# Editing a minibinder against an isochorismatase-like protein

A leucine on a target loop, surrounded by side chains from the binder's first helix, is the landmark of this site. The target is an isochorismatase-like domain-containing protein from Actinomycetota, and the binder is a helical minibinder of 90 residues. All structures and binding effects here are computed predictions, not experimental findings.

Target sequence: MDEKQLPRLTGLLVPETTAVLTMELQNGVVGTGALMKALVDEVDRVGVRATAGRLCEAARGRGIQVVHCVAENRGDGRGAADNCKVFAMNNRLRRETGSTPIDQGTEGAKLVAELGPDERDIVVPRIHGLTPFTQTSLDQILRNLSIRTLVVTGVSVNMGIFGTVMSAVDLGYNVIIVRDGVCGVPREYSDAVLENSLSLLATIASVNDVIGAWG

Starting binder: GKRSLSDATEEEREAMKQFVLKVAFSYFWERDIQGVDDEDVIDALFSSFLEGYRYFKDEYGDDFERYFFDLLSRLDPDAADDFRRFLESQ

The two are predicted to dock like this:
Amino acid sequence: MDEKQLPRLTGLLVPETTAVLTMELQNGVVGTGALMKALVDEVDRVGVRATAGRLCEAARGRGIQVVHCVAENRGDGRGAADNCKVFAMNNRLRRETGSTPIDQGTEGAKLVAELGPDERDIVVPRIHGLTPFTQTSLDQILRNLSIRTLVVTGVSVNMGIFGTVMSAVDLGYNVIIVRDGVCGVPREYSDAVLENSLSLLATIASVNDVIGAWG
Amino acid sequence: GKRSLSDATEEEREAMKQFVLKVAFSYFWERDIQGVDDEDVIDALFSSFLEGYRYFKDEYGDDFERYFFDLLSRLDPDAADDFRRFLESQ
């Protein structure tokens, strides 16, 4: 981000009304136990886990709320829908093996260690859905905290991140996407979604620019 | 010599399961999500798993091979068919 953009970014990133929102940065999604090799490879290439960790640490140090949006399954599969290819594959996995990578209470459901989870962080779980706003407490929690700006990191740009940003904008939030803290696969499509769609909805900035705007 | 699967620890059995799941999900991603029909891309994907397959096959022999294909075919029968053809071409 050049110097012309810093005052604008600083105006959006008011600590008292900003939250960091992590998307599915769980062991079973982007770390140990993850099943989507292409996604894990892209997470490793971009350095998403380390970038998100830096972002969360900087936010906590300035009293900025960190909120973790996590996907989970019940051990018995109740409440899981079967209405698209991704959910159907996940349900087949449970049927054939007895578990999924993100079952509640398992290591896979937990946040990756790089996030250094802190007692001050808020975790917003869901047992269904690709976005963290639909039928969860997320929006109400953010409103109760007087949050107006969301700094988004996590996966995947062309799936859950896309839906999250669309919903957040519809709900009236300002959105910052941390370019070096998000990814999706295939890379070329994820990059195109970020550049051509999400750039119209959100401010795209590096983790260094975000941290720098906080001073 | 080859070990029986009944001799595997819980940790070893979990590792074998995770390996099969990674093959199945990676194949699903390429074929069903990305719509890849280029066999060279699928062969490259399978080649990336070949060392792991051979590692378990060397340790557990035909027991592992039966386990692998039984589980893979229940998850995705096309993946199982394609992986078997890939192995035969090696």

That leucine is target Leu35, and the binder meets it with Leu21, Lys22 and Phe25. Phe25 also reaches target Met36 and Met89, while binder Phe28 and Trp29 extend the contact to target Lys85 and Val185, respectively. From helix 3, binder Arg74 and Leu75 engage the target helix carrying Arg92, Leu93 and Glu96. Every edit is to the binder, and each trial is built on and compared with the best design so far.

## Trial 1: Gln18 to Arg, Phe25 to Gln

With Gln18 to Arg and Phe25 to Gln, the design is predicted to bind more weakly. Gln18 only grazes the target, whereas Phe25 lies against target Leu35, Met36 and Met89. The variant cannot be placed reliably, but a polar amide seems ill suited to that greasy patch. Neither edit is kept.

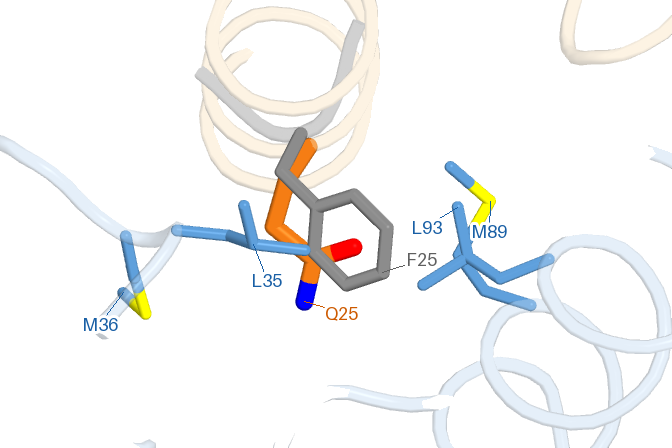
Phe25 to Gln, with the old side chain gray, the new one orange, and target Leu35, Met36, Met89 and Leu93 blue. In every panel, a dashed line is a polar contact in that particular model; only those that persist from model to model count as bonds in the text.

## Trial 2: Gln18 to Lys, Gln34 to Asn

Gln18 to Lys with Gln34 to Asn comes out behind in the prediction and is dropped. On helix 1, position 18 still brushes target Gly33 and Leu35, and the shorter Asn34 still reaches target Pro186. The contacts do not explain the loss.

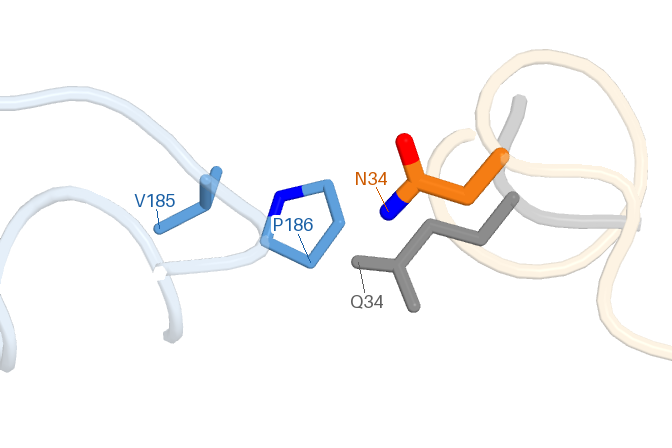
Gln34 to Asn beside target Val185 and Pro186.

## Trial 3: Ser26 to Trp, Arg74 to Lys

Ser26 to Trp and Arg74 to Lys give a far poorer predicted binder and are discarded. Ser26 lightly touches target Leu35 and Lys37, and Arg74 forms a salt bridge with target Glu96. The variant has no dependable bound structure; tryptophan may crowd the loop, and lysine may make the bridge less well.

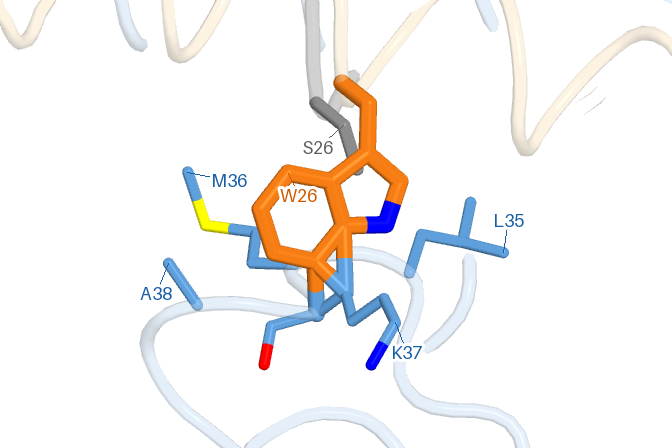
Ser26 to Trp beside target Leu35, Met36, Lys37 and Ala38.

## Trial 4: Asp43 to Phe, Asp82 to Arg

Asp43 to Phe in helix 2 and Asp82 to Arg in helix 4 leave predicted binding about the same. Neither position holds a consistent target contact before or after, so the starting design stays.

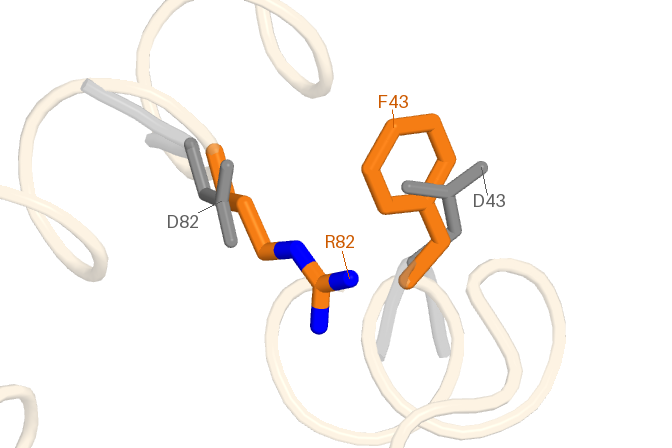
Asp43 to Phe and Asp82 to Arg, with no target residue near enough to draw.

## Trial 5: Lys22 to Met, Ser26 to Asn

After Lys22 to Met and Ser26 to Asn, the modelled interaction gets stronger. Met22 rests on target Leu35 as lysine did, but without a charge. Where serine only skimmed the loop, Asn26 leans on target Lys37 and hydrogen-bonds to the backbone of Leu35 and Lys37. An amide suits exposed backbone because it both donates and accepts hydrogen bonds. Either edit could be responsible, and both are carried forward.

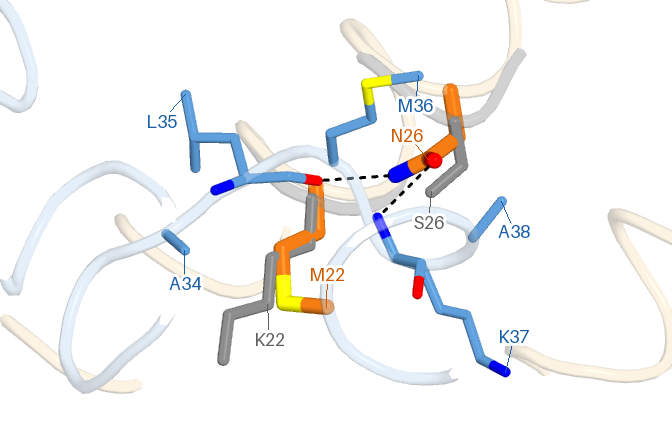
Ser26 to Asn and Lys22 to Met along target Ala34 through Ala38.

## Trial 6: Ile33 to Val, Gln34 to Glu

Ile33 to Val with Gln34 to Glu comes out roughly level in the prediction and is not adopted. The smaller Val33 lets go of target Val86, but binder Trp29 picks it up, perhaps compensating. Position 34 remains marginal at target Pro186, and binder Leu75 loses target Leu93.

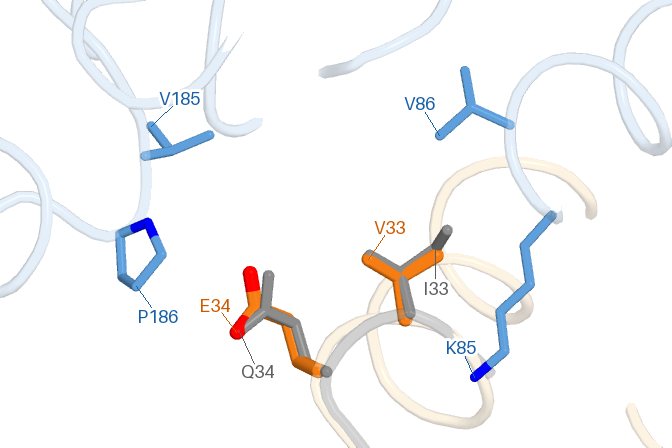
Ile33 to Val and Gln34 to Glu near target Lys85, Val86, Val185 and Pro186.

## Trial 7: Leu21 to Tyr, Asp32 to Glu

Leu21 to Tyr plus Asp32 to Glu is expected to reduce affinity, so both are dropped. Tyr21 keeps leucine's contacts with target Leu35, Leu93 and Thr97 and adds a hydrogen bond to Thr97, while Glu32 retains the backbone hydrogen bond to target Lys85. Binder Lys17, however, loses Thr97. The larger ring may disturb more than its new bond repays.

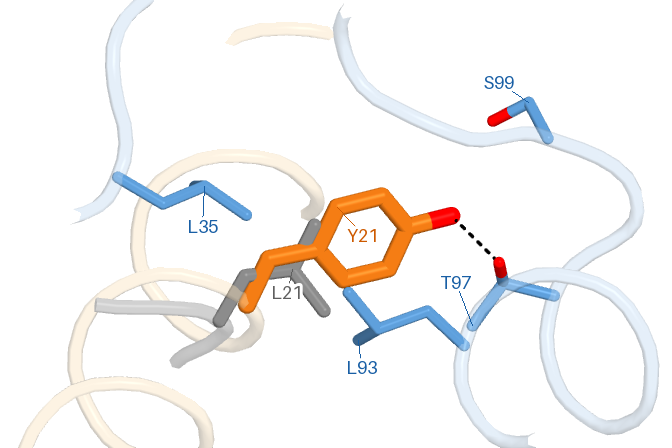
Leu21 to Tyr among target Leu35, Leu93, Thr97 and Ser99.

## Trial 8: Gln18 to Asn, Asn26 to Asp

Gln18 to Asn and Asn26 to Asp weaken the modelled interaction and are set aside. In the best design so far, Gln18 hydrogen-bonds to the backbone of target Gly33; the shorter Asn18 does not. Asp26 bonds to the target backbone at Lys37 and Ala38 instead of Leu35 and Lys37, and binder Phe25 trades target Met36 for Leu93. Either change in the hold on the loop could matter.

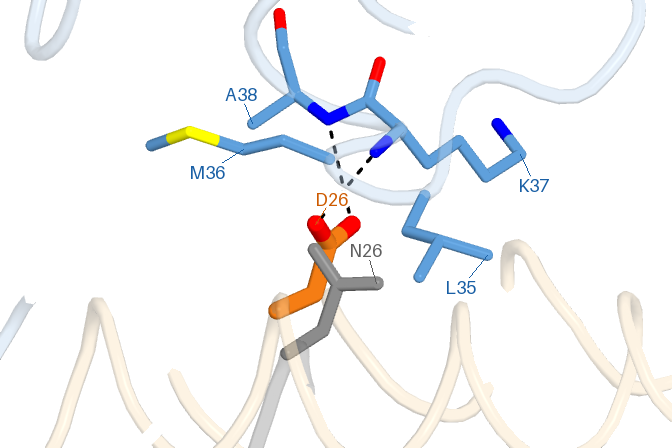
Asn26 to Asp beside target Leu35, Met36, Lys37 and Ala38.

## Trial 9: Asn26 to Thr, Leu75 to Met

Predicted affinity hardly moves with Asn26 to Thr and Leu75 to Met. Thr26 gives up asparagine's hydrogen bonds to the loop. Meanwhile, Met75 keeps leucine's contacts and adds packing against target Met89 and Arg92, and binder Phe25 gains target Leu93. Loss and gain may cancel, and neither edit is retained.

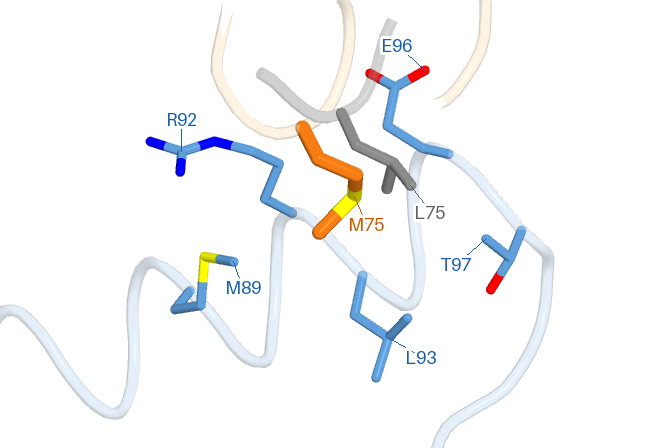
Leu75 to Met among target Met89, Arg92, Leu93, Glu96 and Thr97.

## Trial 10: Asn26 to Ile, Leu75 to His

Asn26 to Ile with Leu75 to His falls far behind in the prediction and is rejected. Its placement is too uncertain to read contacts from. Isoleucine cannot replace asparagine's side-chain hydrogen bonds, though trial 9 tolerates their loss, so its bulk or a polar histidine beside target Leu93 may contribute.

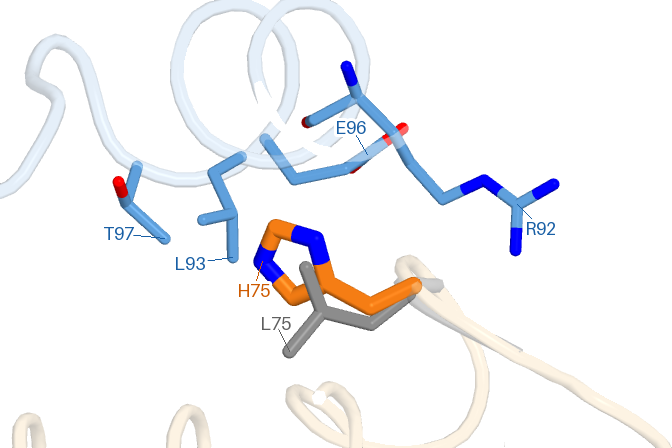
Leu75 to His, overlaid on the earlier design's pose, with target Arg92, Leu93, Glu96 and Thr97.

## Trial 11: Leu21 to His, Phe25 to Arg

The variant with Leu21 to His and Phe25 to Arg is predicted to bind much more weakly and is discarded. The original pair covers target Leu35, Met36, Met89, Leu93 and Thr97. No trustworthy complex emerges for the replacements, plausibly because burying polar and charged groups on this mostly nonpolar surface is costly.

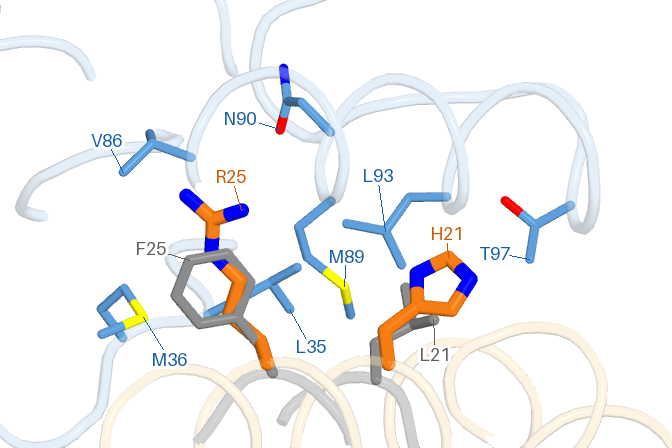
Phe25 to Arg and Leu21 to His near target Leu35, Met36, Met89 and Leu93.

## Trial 12: Phe28 to Ile, Asp76 to Trp

Phe28 to Ile and Asp76 to Trp make a comparable predicted binder and are not kept. Ile28 holds target Met89 but loses Lys85. In a binder loop, Trp76 lies against target Arg92, which aspartate scarcely reached. Binder Arg74 and Leu75 lose packing with target Glu96 and Leu93, respectively, so the changes may balance.

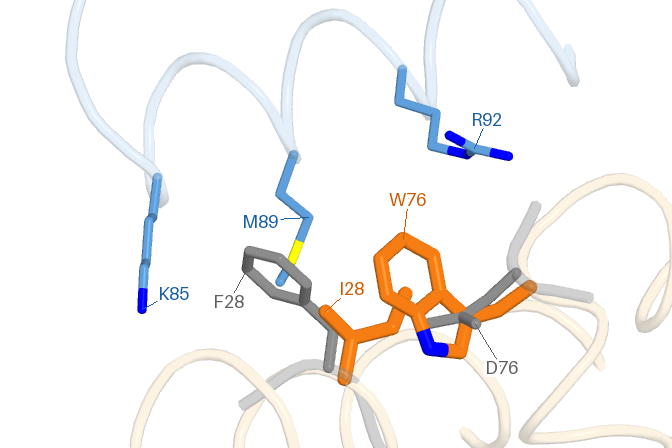
Phe28 to Ile and Asp76 to Trp with target Lys85, Met89 and Arg92.

## Trial 13: Arg74 to Tyr, Leu75 to Asp

With Arg74 to Tyr and Leu75 to Asp, the modelled interaction gets far weaker. The new contacts are uncertain, but tyrosine cannot form arginine's salt bridge to target Glu96. Aspartate would also put a negative charge where leucine meets target Leu93 and Glu96, probably repelling the latter. Both edits are dropped.

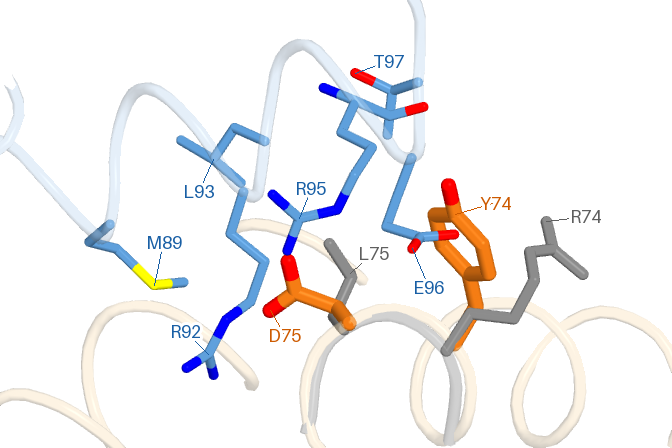
Leu75 to Asp and Arg74 to Tyr, overlaid on the earlier design's pose, near target Arg92, Leu93 and Glu96.

## Trial 14: Gln18 to Arg, Asn26 to Asp

Combining Gln18 to Arg with Asn26 to Asp yields a poorer predicted binder, which is not kept. Arg18 loses the hydrogen bond to target Gly33. Asp26 keeps the backbone bond to target Lys37 but again loses Leu35, perhaps because a carboxylate cannot donate a hydrogen. Binder Met22 gains contact with Lys37, apparently too little to compensate.

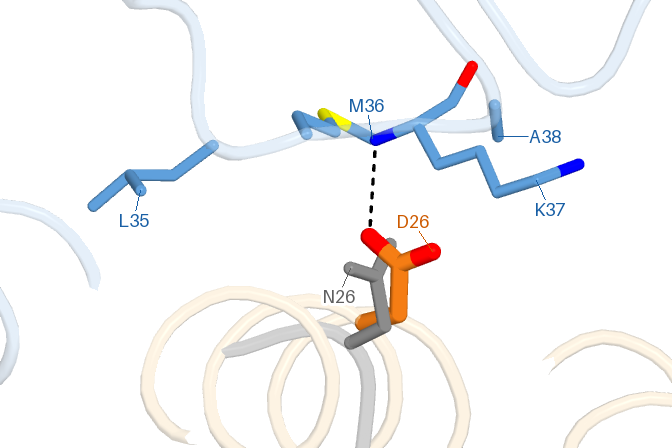
Asn26 to Asp against target Leu35, Met36, Lys37 and Ala38.

## Trial 15: Phe19 to Leu, Tyr60 to Phe

Phe19 to Leu in helix 1 and Tyr60 to Phe in helix 2 are together expected to enhance affinity, and both join the best design so far. Neither position steadily touches the target before or after, although binder Ser48 now meets target Lys37. The helices may settle differently, but direct contacts do not explain the gain.

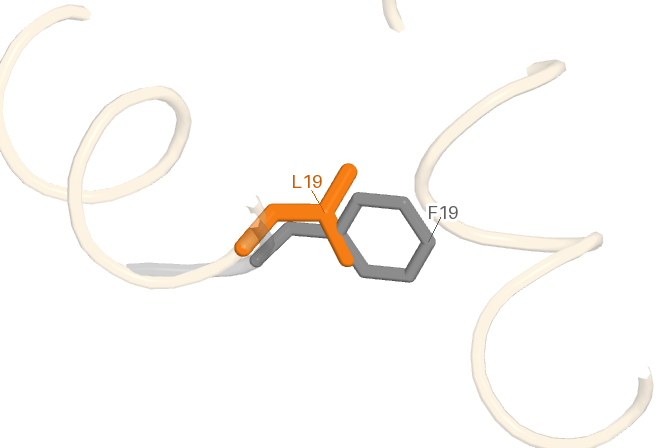
Phe19 to Leu, with no target residue close enough to show.

## Trial 16: Gln18 to Lys, Leu75 to Phe

Gln18 to Lys and Leu75 to Phe lower predicted affinity and are left out. Gln18 now hydrogen-bonds to the target backbone at Gly33 and Ala34, whereas Lys18 bonds at Thr32. Phe75 keeps the backbone hydrogen bond to target Arg92 but shifts its packing from Arg92 to Thr97. Binder Leu71 and Arg74 lose packing with target Thr97 and Glu96, respectively, suggesting that the ring displaces its neighbours.

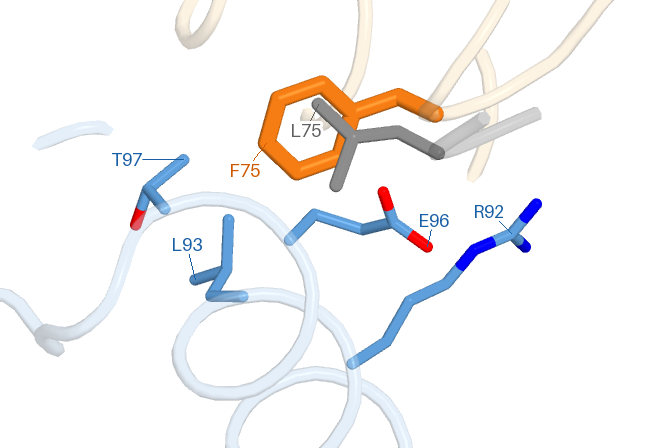
Leu75 to Phe beside target Arg92, Leu93, Glu96 and Thr97.

## Trial 17: Leu71 to Arg, Leu75 to Trp

Leu71 to Arg with Leu75 to Trp is expected to reduce affinity sharply and is rejected. Arg71 abandons leucine's contacts with target Glu96 and Thr97. Trp75 keeps the backbone bond to target Arg92 but no longer rests against it. Binder Lys17 also loses Thr97, and Gln18 its bonds to the target loop, so added bulk on helix 3 may unseat helix 1.

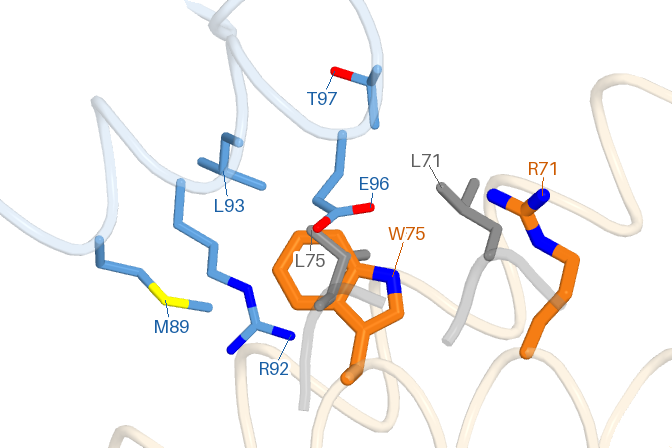
Leu75 to Trp and Leu71 to Arg near target Arg92, Leu93, Glu96 and Thr97.

## Trial 18: Phe25 to Met, Ser48 to Asp

With Phe25 to Met and Ser48 to Asp, the design is predicted to bind more tightly, and both edits stay. Flexible, nonpolar Met25 keeps target Leu35, Met36 and Met89 and also reaches Leu93. On helix 2, Asp48 adds a salt bridge to serine's contact with target Lys37. Both look helpful, but their contributions cannot be separated.

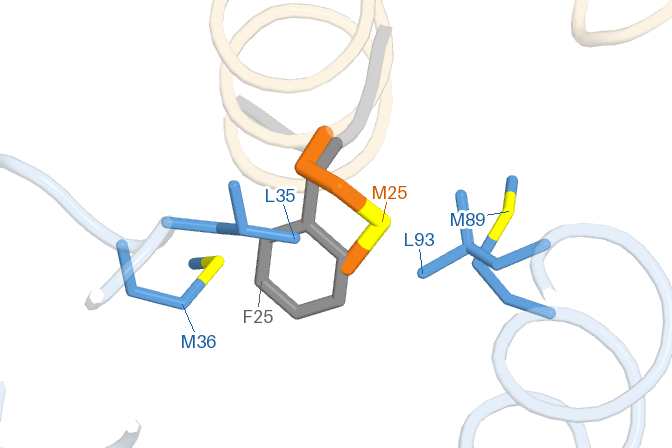
Phe25 to Met among target Leu35, Met36, Met89 and Leu93.

## The final design and what the predictions favor

The trial 18 design is the overall best, far ahead of the start in the prediction and with a confidently modelled interface. It carries Phe19 to Leu, Lys22 to Met, Phe25 to Met, Ser26 to Asn, Ser48 to Asp and Tyr60 to Phe.

Final binder: GKRSLSDATEEEREAMKQLVLMVAMNYFWERDIQGVDDEDVIDALFSDFLEGYRYFKDEFGDDFERYFFDLLSRLDPDAADDFRRFLESQ

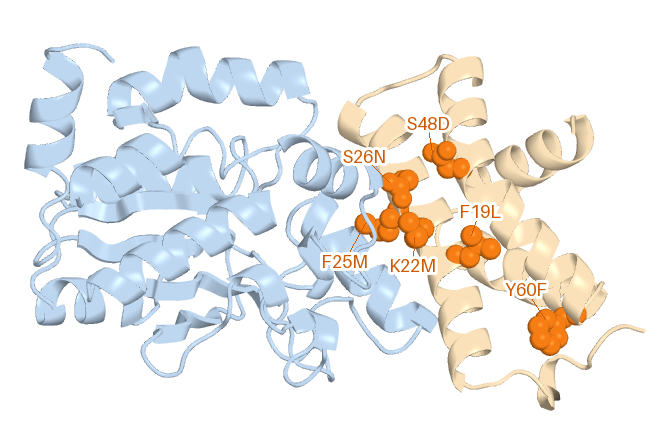
The final complex, with the target pale blue, the binder pale orange and side chains changed from the start as orange spheres.

Because the edits come in pairs, preferences at single positions are inferences. The predictions favor a nonpolar centre, with binder Leu21, Met22, Met25, Phe28 and Trp29 covering target Leu35, Met36, Met89 and Leu93. Along the target loop's backbone they favor neutral amides, binder Gln18 and Asn26. At the edges they favor complementary charges: binder Asp48 for target Lys37, and binder Arg74 for target Glu96. Helix 3 does well in the models with leucines at 71 and 75, and methionine appears tolerable at 75.

The predictions argue against polar or charged side chains at binder positions 21 and 25, against aspartate or bulky nonpolar residues at 26, against rings or a negative charge at 75, and against giving up Leu71 or Arg74.